# Mutating a minibinder against a DUF3658 protein

The target is a DUF3658 domain-containing protein from Gammaproteobacteria.

Target sequence: MDQSGRNDTMTIDSDEDRLPDAEELKLIAALSEARIRAIAAALLAAASADWRKLAFLVAHAMTGPARARGIPDVYYAERVHQLIAKGVLEARGNLSRMRYCKVRLSEQLRSSRIQT

Starting binder, 90 residues: SLEEELEALLRELGEFIDEIEASDAPVTPEELERVKELMSEIISVLGVKDEALDALMKKLNAMDSISKNDLDDSYGFFAVVVRAIRKANQ

Predicted complex (target, then binder):
């Protein structure tokens, strides 16, 4: 019975992906290209050949050594979208809602993962 | 360090959910309890007072069972966690 309250129970509130506030926008604008690349690398490192939640990749990058203080989750999610657009990650689900999206390494990367 | 501990817990939770989802079997009570334990530990390590985290844990702890579709709605878990991390980084 998919219309039960179970999905509502797992959703604490009706949180939308919250846009950056003014301070966060300043911090985003100040990111170096090297930091942006490090964030993207950390997100990619959290992916696997199996489907994983996009939000997991974001949480991993936000707690790891590539994190940038004060940079919000939606920025990290946008970096995942860029990896998808480049064909590095495959996605399924609703790309416009972080909550409903899963990703995995692209087929090309899955078949050639033996290198480095 | 605190960051290394949090990263390890998040990785462990993500890998555990992946294992559950790879199985054809329904989520067992033991698996649900492990998810609850990992989430509780993550919240403890974060050390941030957050009403949404408290409400999530209260709801999760009251569950005796969970479907894979409900568990697959991982944004509910990780989205609340990333919001708490966002606050902690303020």
């Amino acid at each position: 019975m998919d219309q039960s309250g179970r999905n509502d129970t797992m959703t604490i509130d009706s949180d939308e992906d919250r846009l950056p506030d003014a301070e966060e926008l300043k911090l985003i604008a100040a990111l170096s290209e090297a930091r942006i690349r490090a964030i993207a690398a950390a997100l990619l490192a959290a992916a696997s050949a199996d489907w994983r939640k996009l939000a997991f990749l974001v949480a991993h990058a936000m707690t790891g050594p590539a994190r940038a203080r004060g940079i919000p989750d939606v920025y990290y999610a946008e970096r995942v979208h860029q990896l998808i657009a480049k064909g590095v990650l495959e996605a399924r689900g609703n790309l416009s809602r972080m909550r409903y999206c899963k990703v995995r390494l692209s087929e090309q990367l899955r078949s050639s993962r033996i290198q480095t | 360090s605190l960051e290394e501990e949090l990263e390890a817990l998040l990785r462990e939770l993500g890998e555990f959910i992946d294992e559950i989802e790879a199985s054809d079997a329904p989520v067992t009570p033991e698996e649900l309890e492990r998810v609850k334990e990992l989430m509780s530990e993550i919240i403890s390590v974060l050390g941030v007072k957050d009403e949404a985290l408290d409400a999530l844990m209260k709801k999760l702890n009251a569950m005796d069972s969970i479907s894979k579709n409900d568990l697959d709605d991982s944004y509910g878990f990780f989205a609340v966690v990333v919001r708490a991390i966002r606050k902690a980084n303020q």

The site centers on a target helix bearing Ala55, Phe56, Ala59, His60, Met62 and Thr63, bordered by loops rich in charged residues. The binder meets it mainly through its first and fourth helices.

All structures and effects described here are computed predictions, not measurements. Each step mutates the current lead, the best binder so far.

## Asp64 to Pro and Ile66 to Val

Q: Binder loop residues Asp64 and Ile66 make no steady target contact. Does changing them to Pro and Val strengthen predicted binding?

A: No, predicted binding gets much weaker, and the binder cannot be placed reliably. Lost contacts do not explain this, though the pair may distort the loop.

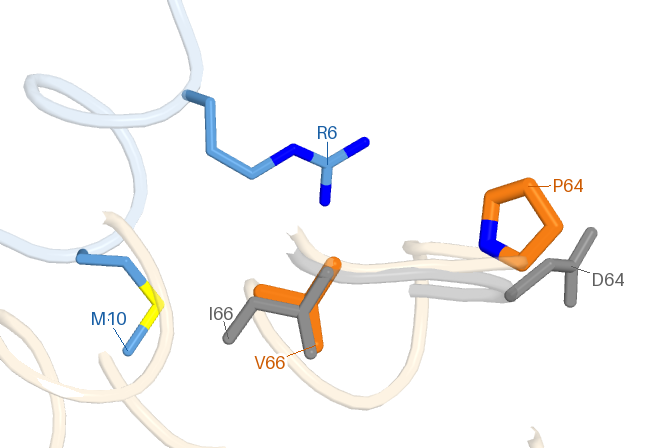
Asp64 to Pro and Ile66 to Val on the earlier pose near target Arg6 and Met10, with old side chains gray, new ones orange and target residues blue. These views use one predicted model apiece and draw its polar contacts as dashes; the discussion ignores those that don't recur across predictions.

## Asp70 to Ala and Phe78 to Tyr

Q: Binder Asp70 grazes target Asn7, while binder Phe78 rests against target Ala55 and Phe56. Does changing them to Ala and Tyr hurt predicted binding?

A: Yes, it hurts badly, leaving no dependable bound model. Tyrosine's hydroxyl may suit this nonpolar patch poorly, but either mutation could be responsible.

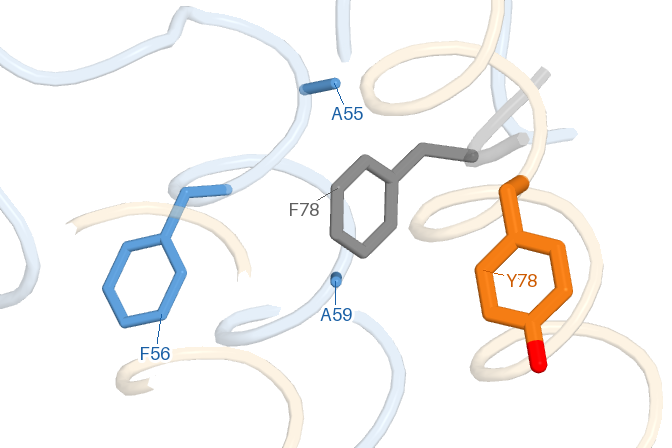
Phe78 to Tyr beside target Ala55, Phe56 and Ala59.

## Ser74 to Glu and Phe77 to Tyr

Q: Binder Ser74 has no steady target partner, and binder Phe77 touches target Met10. Is binding predicted to be better with Glu74 and Tyr77?

A: No, far worse, and the binder's placement becomes uncertain. A new charge or hydroxyl may be hard to accommodate here.

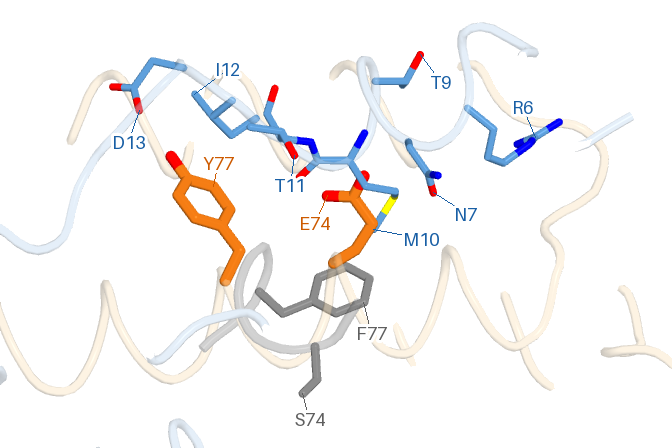
Ser74 to Glu and Phe77 to Tyr on the earlier pose, near target Met10, Ile12 and Asp13.

## Glu3 to Lys

Q: Binder Glu3 lies against target Arg67 in a salt bridge. Does Glu3 to Lys strengthen predicted binding?

A: No, modelled binding gets much weaker, with no convincing complex. Reversing the charge probably turns attraction to the arginine into repulsion.

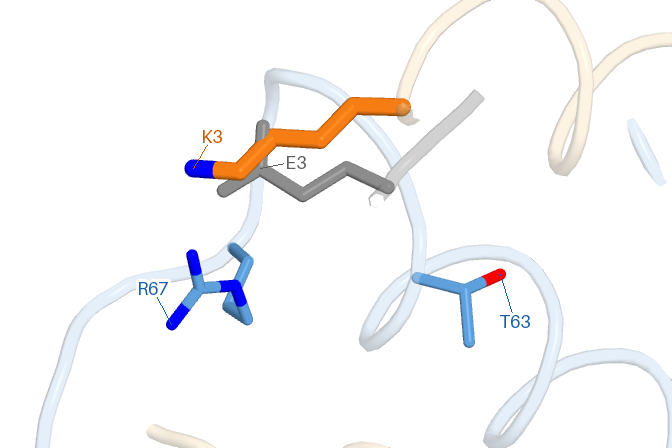
Glu3 to Lys beside target Thr63 and Arg67.

## Val45 to Ala

Q: Val45, in the binder's second helix, has no steady target contact. Does Val45 to Ala hurt predicted binding?

A: Yes, severely, and no reliable docking emerges. The contacts offer no explanation; the smaller side chain may loosen internal packing in this particular sequence.

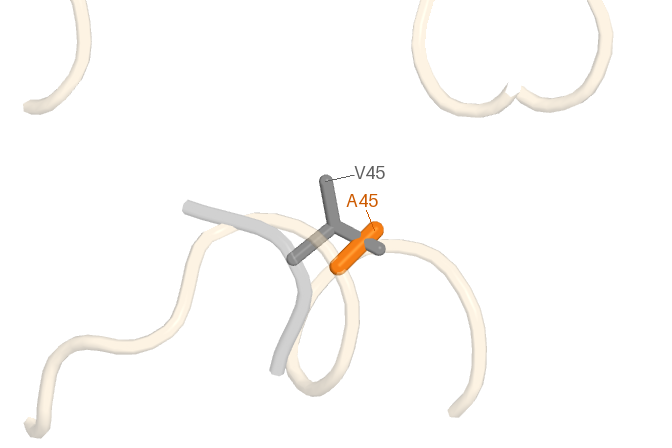
Val45 to Ala, with no target residue close enough to draw.

## Phe78 to Met

Q: Binder Phe78, in the fourth helix, presses against target Ala55 and Phe56. Is binding predicted to be better with Phe78 to Met?

A: No, far worse, and the bound arrangement is unresolved. Methionine is also hydrophobic, which suggests that the flat, rigid ring matters.

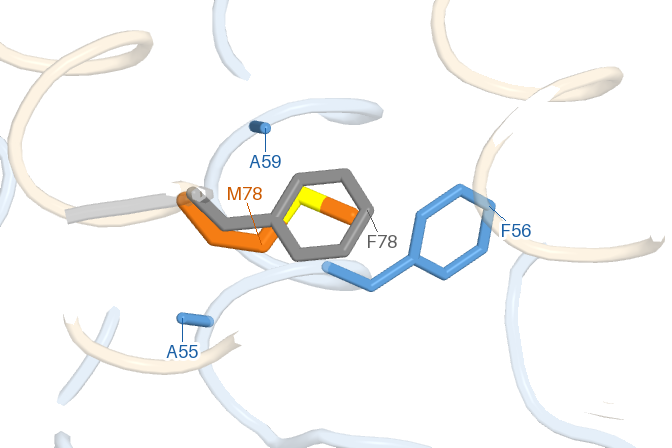
Phe78 to Met on the earlier pose, beside target Ala55, Phe56 and Ala59.

## Leu56 to Asn and Tyr75 to Phe

Q: Binder Leu56, in the third helix, touches target Ile12, and binder Tyr75 touches target Arg99. Does changing them to Asn and Phe strengthen predicted binding?

A: No, it stays about the same, so neither is kept. Both new residues meet target Ile12, while binder Glu7 stops packing against target His60. Gains and losses may cancel.

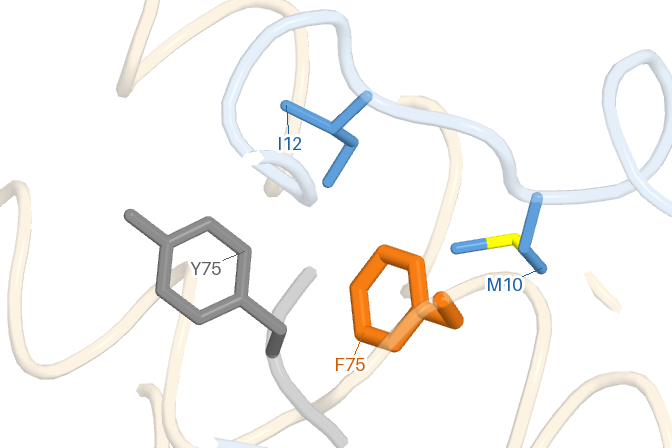
Tyr75 to Phe near target Met10 and Ile12, with the old binder laid onto the new pose.

## Phe78 to Leu

Q: The current lead still sets Phe78 against target Ala55 and Phe56. Does Phe78 to Leu hurt predicted binding?

A: Yes, greatly, leaving no trustworthy placement. Like methionine, leucine seems unable to reproduce the ring's fit.

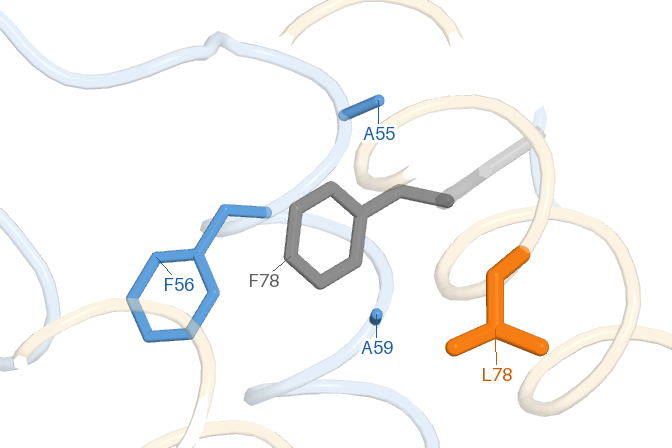
Phe78 to Leu on the earlier pose, beside target Ala55, Phe56 and Ala59.

## Arg11 to Gln

Q: Binder Arg11, in the first helix, hydrogen-bonds to target His60 but sits near the like charge of target Arg52. Is binding predicted to be better with Arg11 to Gln?

A: No, far worse, and the complex becomes uncertain. Arginine's reach and hydrogen bonding may outweigh the repulsion.

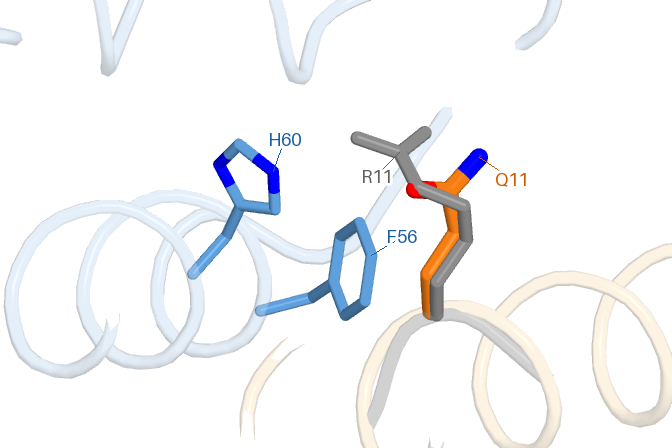
Arg11 to Gln on the earlier pose, near target Phe56 and His60.

## Leu56 to Ile and Asp70 to Tyr

Q: Binder Leu56 contacts target Ile12, and binder Asp70 brushes target Asn7. Does changing them to Ile and Tyr strengthen predicted binding?

A: No, it gets much weaker, with no credible bound model. Isoleucine's branching near the backbone, tyrosine's bulk or the lost charge could each contribute.

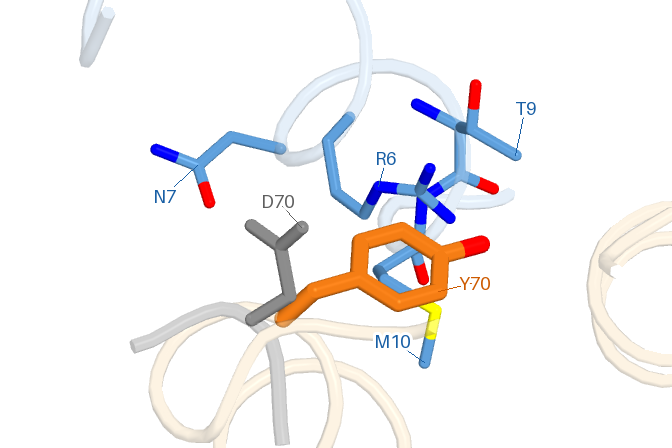
Asp70 to Tyr on the earlier pose, near target Arg6, Asn7 and Met10.

## Leu56 to Ala

Q: Binder Leu56 makes a nonpolar contact with target Ile12. Does Leu56 to Ala hurt predicted binding?

A: Yes, sharply, and the docking is unreliable. Asparagine kept that contact when paired with Tyr75 to Phe, so alanine may simply be too short.

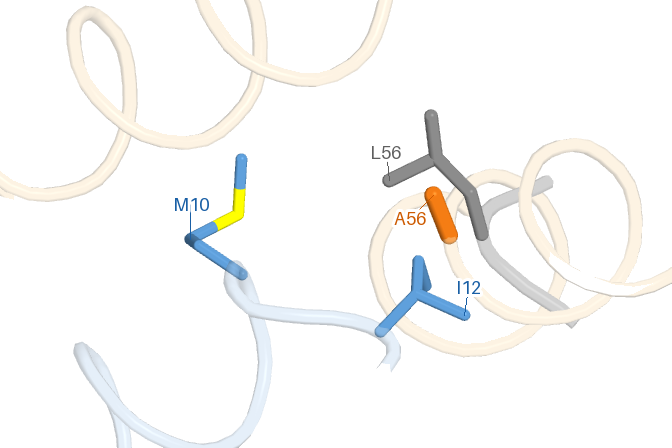
Leu56 to Ala on the earlier pose, near target Met10 and Ile12.

## Glu7 to Pro and Ala52 to Leu

Q: Binder Glu7 leans on target His60 and hydrogen-bonds to it, while binder Ala52 has no steady target contact. Is binding predicted to be better with Pro7 and Leu52?

A: No, far worse, with no clear placement. Proline probably removes the hydrogen bond and disturbs the first helix, although the leucine may also contribute.

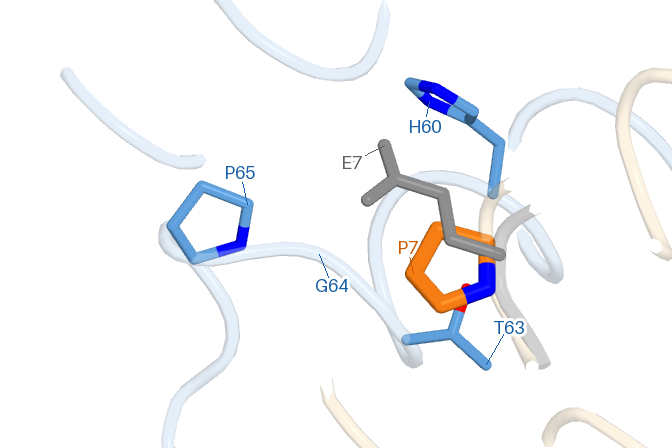
Glu7 to Pro on the earlier pose, near target His60 and Thr63.

## Asp18 to Asn and Lys59 to Ser

Q: Binder Asp18 forms a salt bridge with target Arg52, and binder Lys59 skims target Thr9 and Thr11. Does changing them to Asn and Ser strengthen predicted binding?

A: No, it gets much weaker, and the pose is doubtful. Losing the salt bridge is a plausible cause, but is not tested alone. The starting binder remains the current lead.

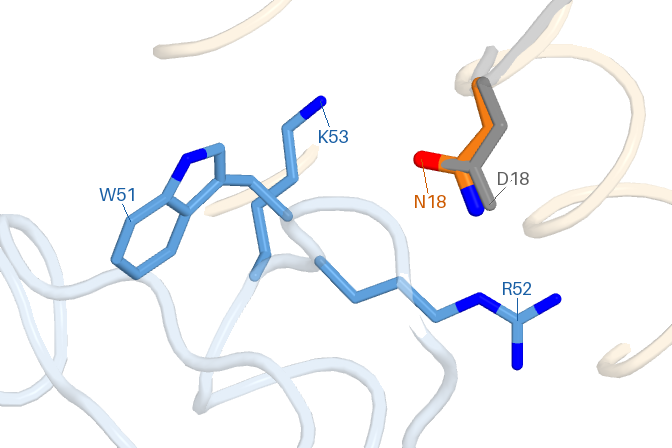
Asp18 to Asn on the earlier pose, near target Trp51, Arg52 and Lys53.

## Leu2 to Asn and Ala79 to Phe

Q: Binder Leu2 has no steady target contact, and Ala79, in the binder's fourth helix, only just reaches target Ala55. Does changing them to Asn and Phe hurt predicted binding?

A: No, it helps greatly, and this variant becomes the current lead. Binder Asn2 still has no steady partner, but Phe79 settles against target Asp15 and Arg99.

The pose also shifts. Binder Asp73 gains a backbone hydrogen bond with target Arg99, binder Arg83 bonds to the backbone of target Glu16, and binder Arg11 no longer sits close to target Arg52. The new ring plausibly fills unused space, though the two mutations are not tested separately.

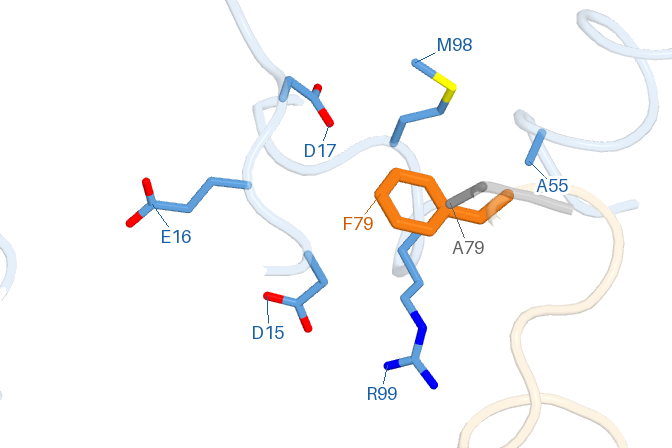
Ala79 to Phe among target Asp15, Glu16, Ala55 and Arg99.

## Glu15 to Arg and Asn61 to Glu

Q: Binder Glu15 lightly touches target Arg52, while binder Asn61 has no steady target partner. Is binding predicted to be better with Arg15 and Glu61?

A: No, worse. Neither new residue holds a target contact. Swapping negative for positive near target Arg52 may be unfavorable, but the contacts do not settle the cause.

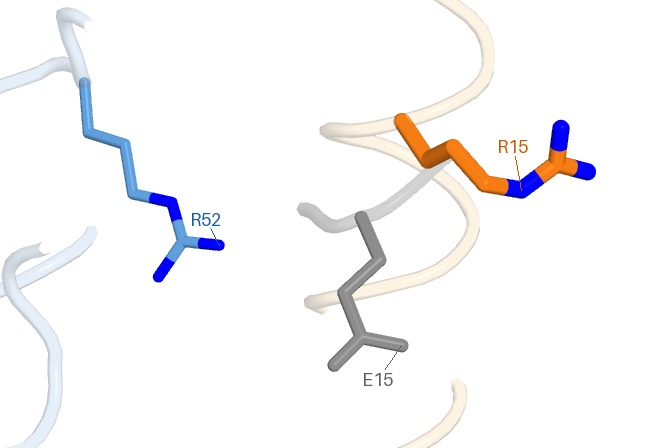
Glu15 to Arg near target Arg52.

## Glu7 to Asp and Asp73 to Pro

Q: Binder Glu7 touches and hydrogen-bonds to target His60, and binder Asp73 has a backbone hydrogen bond with target Arg99. Does changing them to Asp and Pro strengthen predicted binding?

A: No, it gets much weaker, leaving no dependable complex. Aspartate may fall short of the histidine, proline may distort the fourth helix, or both.

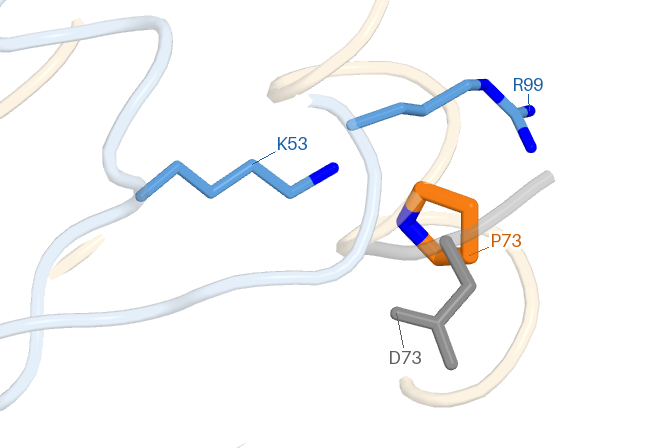
Asp73 to Pro on the earlier pose, near target Lys53 and Arg99.

## Leu10 to Ile

Q: In the current lead, Leu10 of the first helix rests on target Thr63. Does Leu10 to Ile hurt predicted binding?

A: No, it helps, and the mutation is kept. Binder Ile10 reaches target Phe56 and Ala59 as well as Thr63. Binder Glu7 also gains contact with target Gly64, and binder Phe78 with target Ala59. Since leucine and isoleucine are the same size, the gain probably comes from shape.

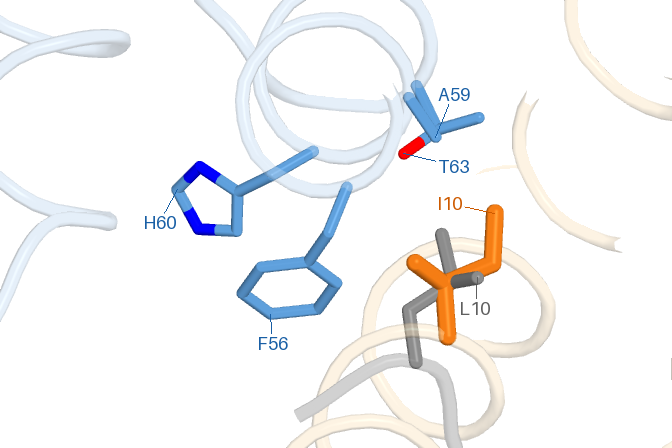
Leu10 to Ile beside target Phe56, Ala59, His60 and Thr63.

## Ile10 to Phe and Val45 to Ala

Q: Binder Ile10 touches target Phe56, Ala59 and Thr63, while binder Val45 has no steady target contact. Is binding predicted to be better with Phe10 and Ala45?

A: Yes, better, and both join the current lead. Binder Phe10 keeps those partners and adds target His60, while binder Ala45 makes no steady contact. Binder Asp18 gains a hydrogen bond to target Ser48 and meets target Asp50, despite their like charges. In exchange, binder Leu6 and Glu7 lose contact with target Thr63 and Gly64, respectively, and binder Asp72 loses a backbone hydrogen bond with target Lys53.

Val45 to Ala alone is predicted to be very harmful in the starting binder, so context seems to matter. Perhaps the larger ring compensates for the lost volume, but neither mutation can take sole credit.

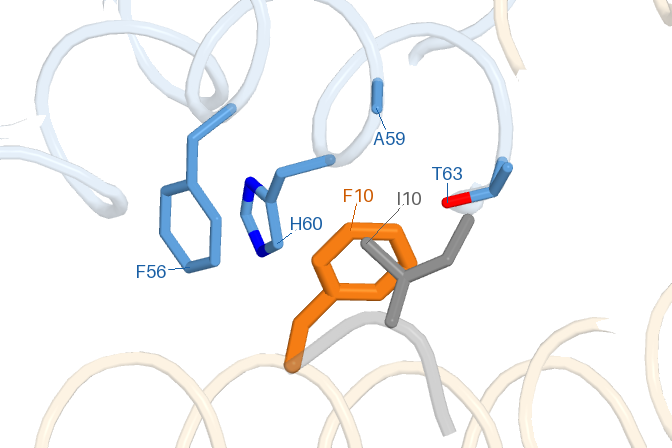
Ile10 to Phe beside target Phe56, Ala59, His60 and Thr63.

## Gly14 to Leu

Q: Binder Gly14, in the first helix, makes a backbone hydrogen bond with target Arg52. Does Gly14 to Leu strengthen predicted binding?

A: No, it gets much weaker, with no reliable placement, and the mutation is dropped. Glycine probably permits a close approach that leucine obstructs.

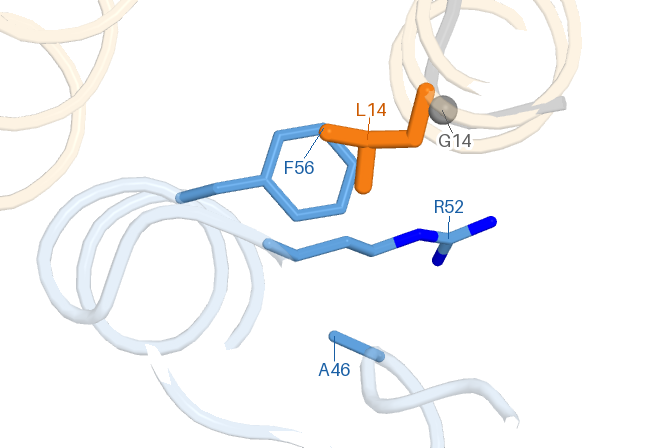
Gly14 to Leu on the earlier pose, near target Ala46, Arg52 and Phe56.

## The resulting design

The best design carries Leu2 to Asn, Leu10 to Phe, Val45 to Ala and Ala79 to Phe. It is predicted to bind far better than the starting binder, and its interface is modelled with confidence.

Final sequence: SNEEELEALFRELGEFIDEIEASDAPVTPEELERVKELMSEIISALGVKDEALDALMKKLNAMDSISKNDLDDSYGFFFVVVRAIRKANQ

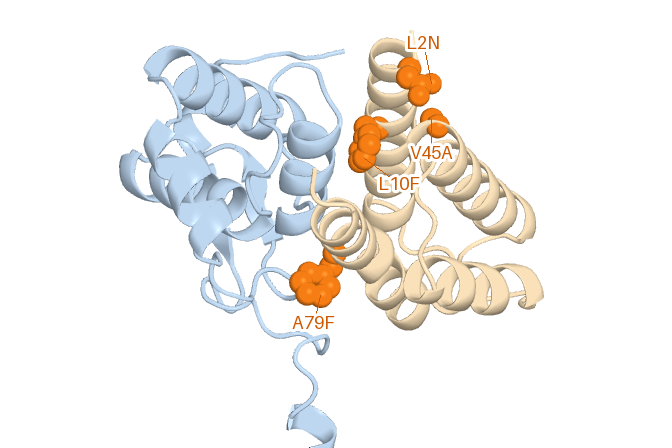
The final complex, with the target pale blue, the binder pale orange and side chains that differ from the start as orange spheres.

## What this target wants from a binder

The predictions favor hydrophobic cover over the target's helix. Binder Phe10 spans target Phe56, Ala59, His60 and Thr63, and binder Phe78 covers target Ala55, Phe56 and Ala59. Binder Val82 and Ile85, never varied, extend that cover to target Met62. Binder Phe79, introduced together with Asn2, adds a ring against target Asp15 and Arg99.

Around this core, the models favor acidic binder residues: Glu3 for target Arg67, Glu7 for target His60, Asp18 for target Arg52, and Asp72 for target Lys53 and Lys102. Binder Arg83 and Arg86 hydrogen-bond to the backbone of a target loop, and Arg86 also pairs with target Glu24 and Asp73. Of these charged positions, only Glu3 is tested alone.

The predictions argue against Met or Leu at binder position 78, bulk at 14 and a positive charge at 3. In the starting binder they also disfavor Gln at 11 and Ala at 56. Every proline variant fares far worse, though always alongside another mutation. Positions without target contacts, such as 45, are best judged in the sequence that will carry them.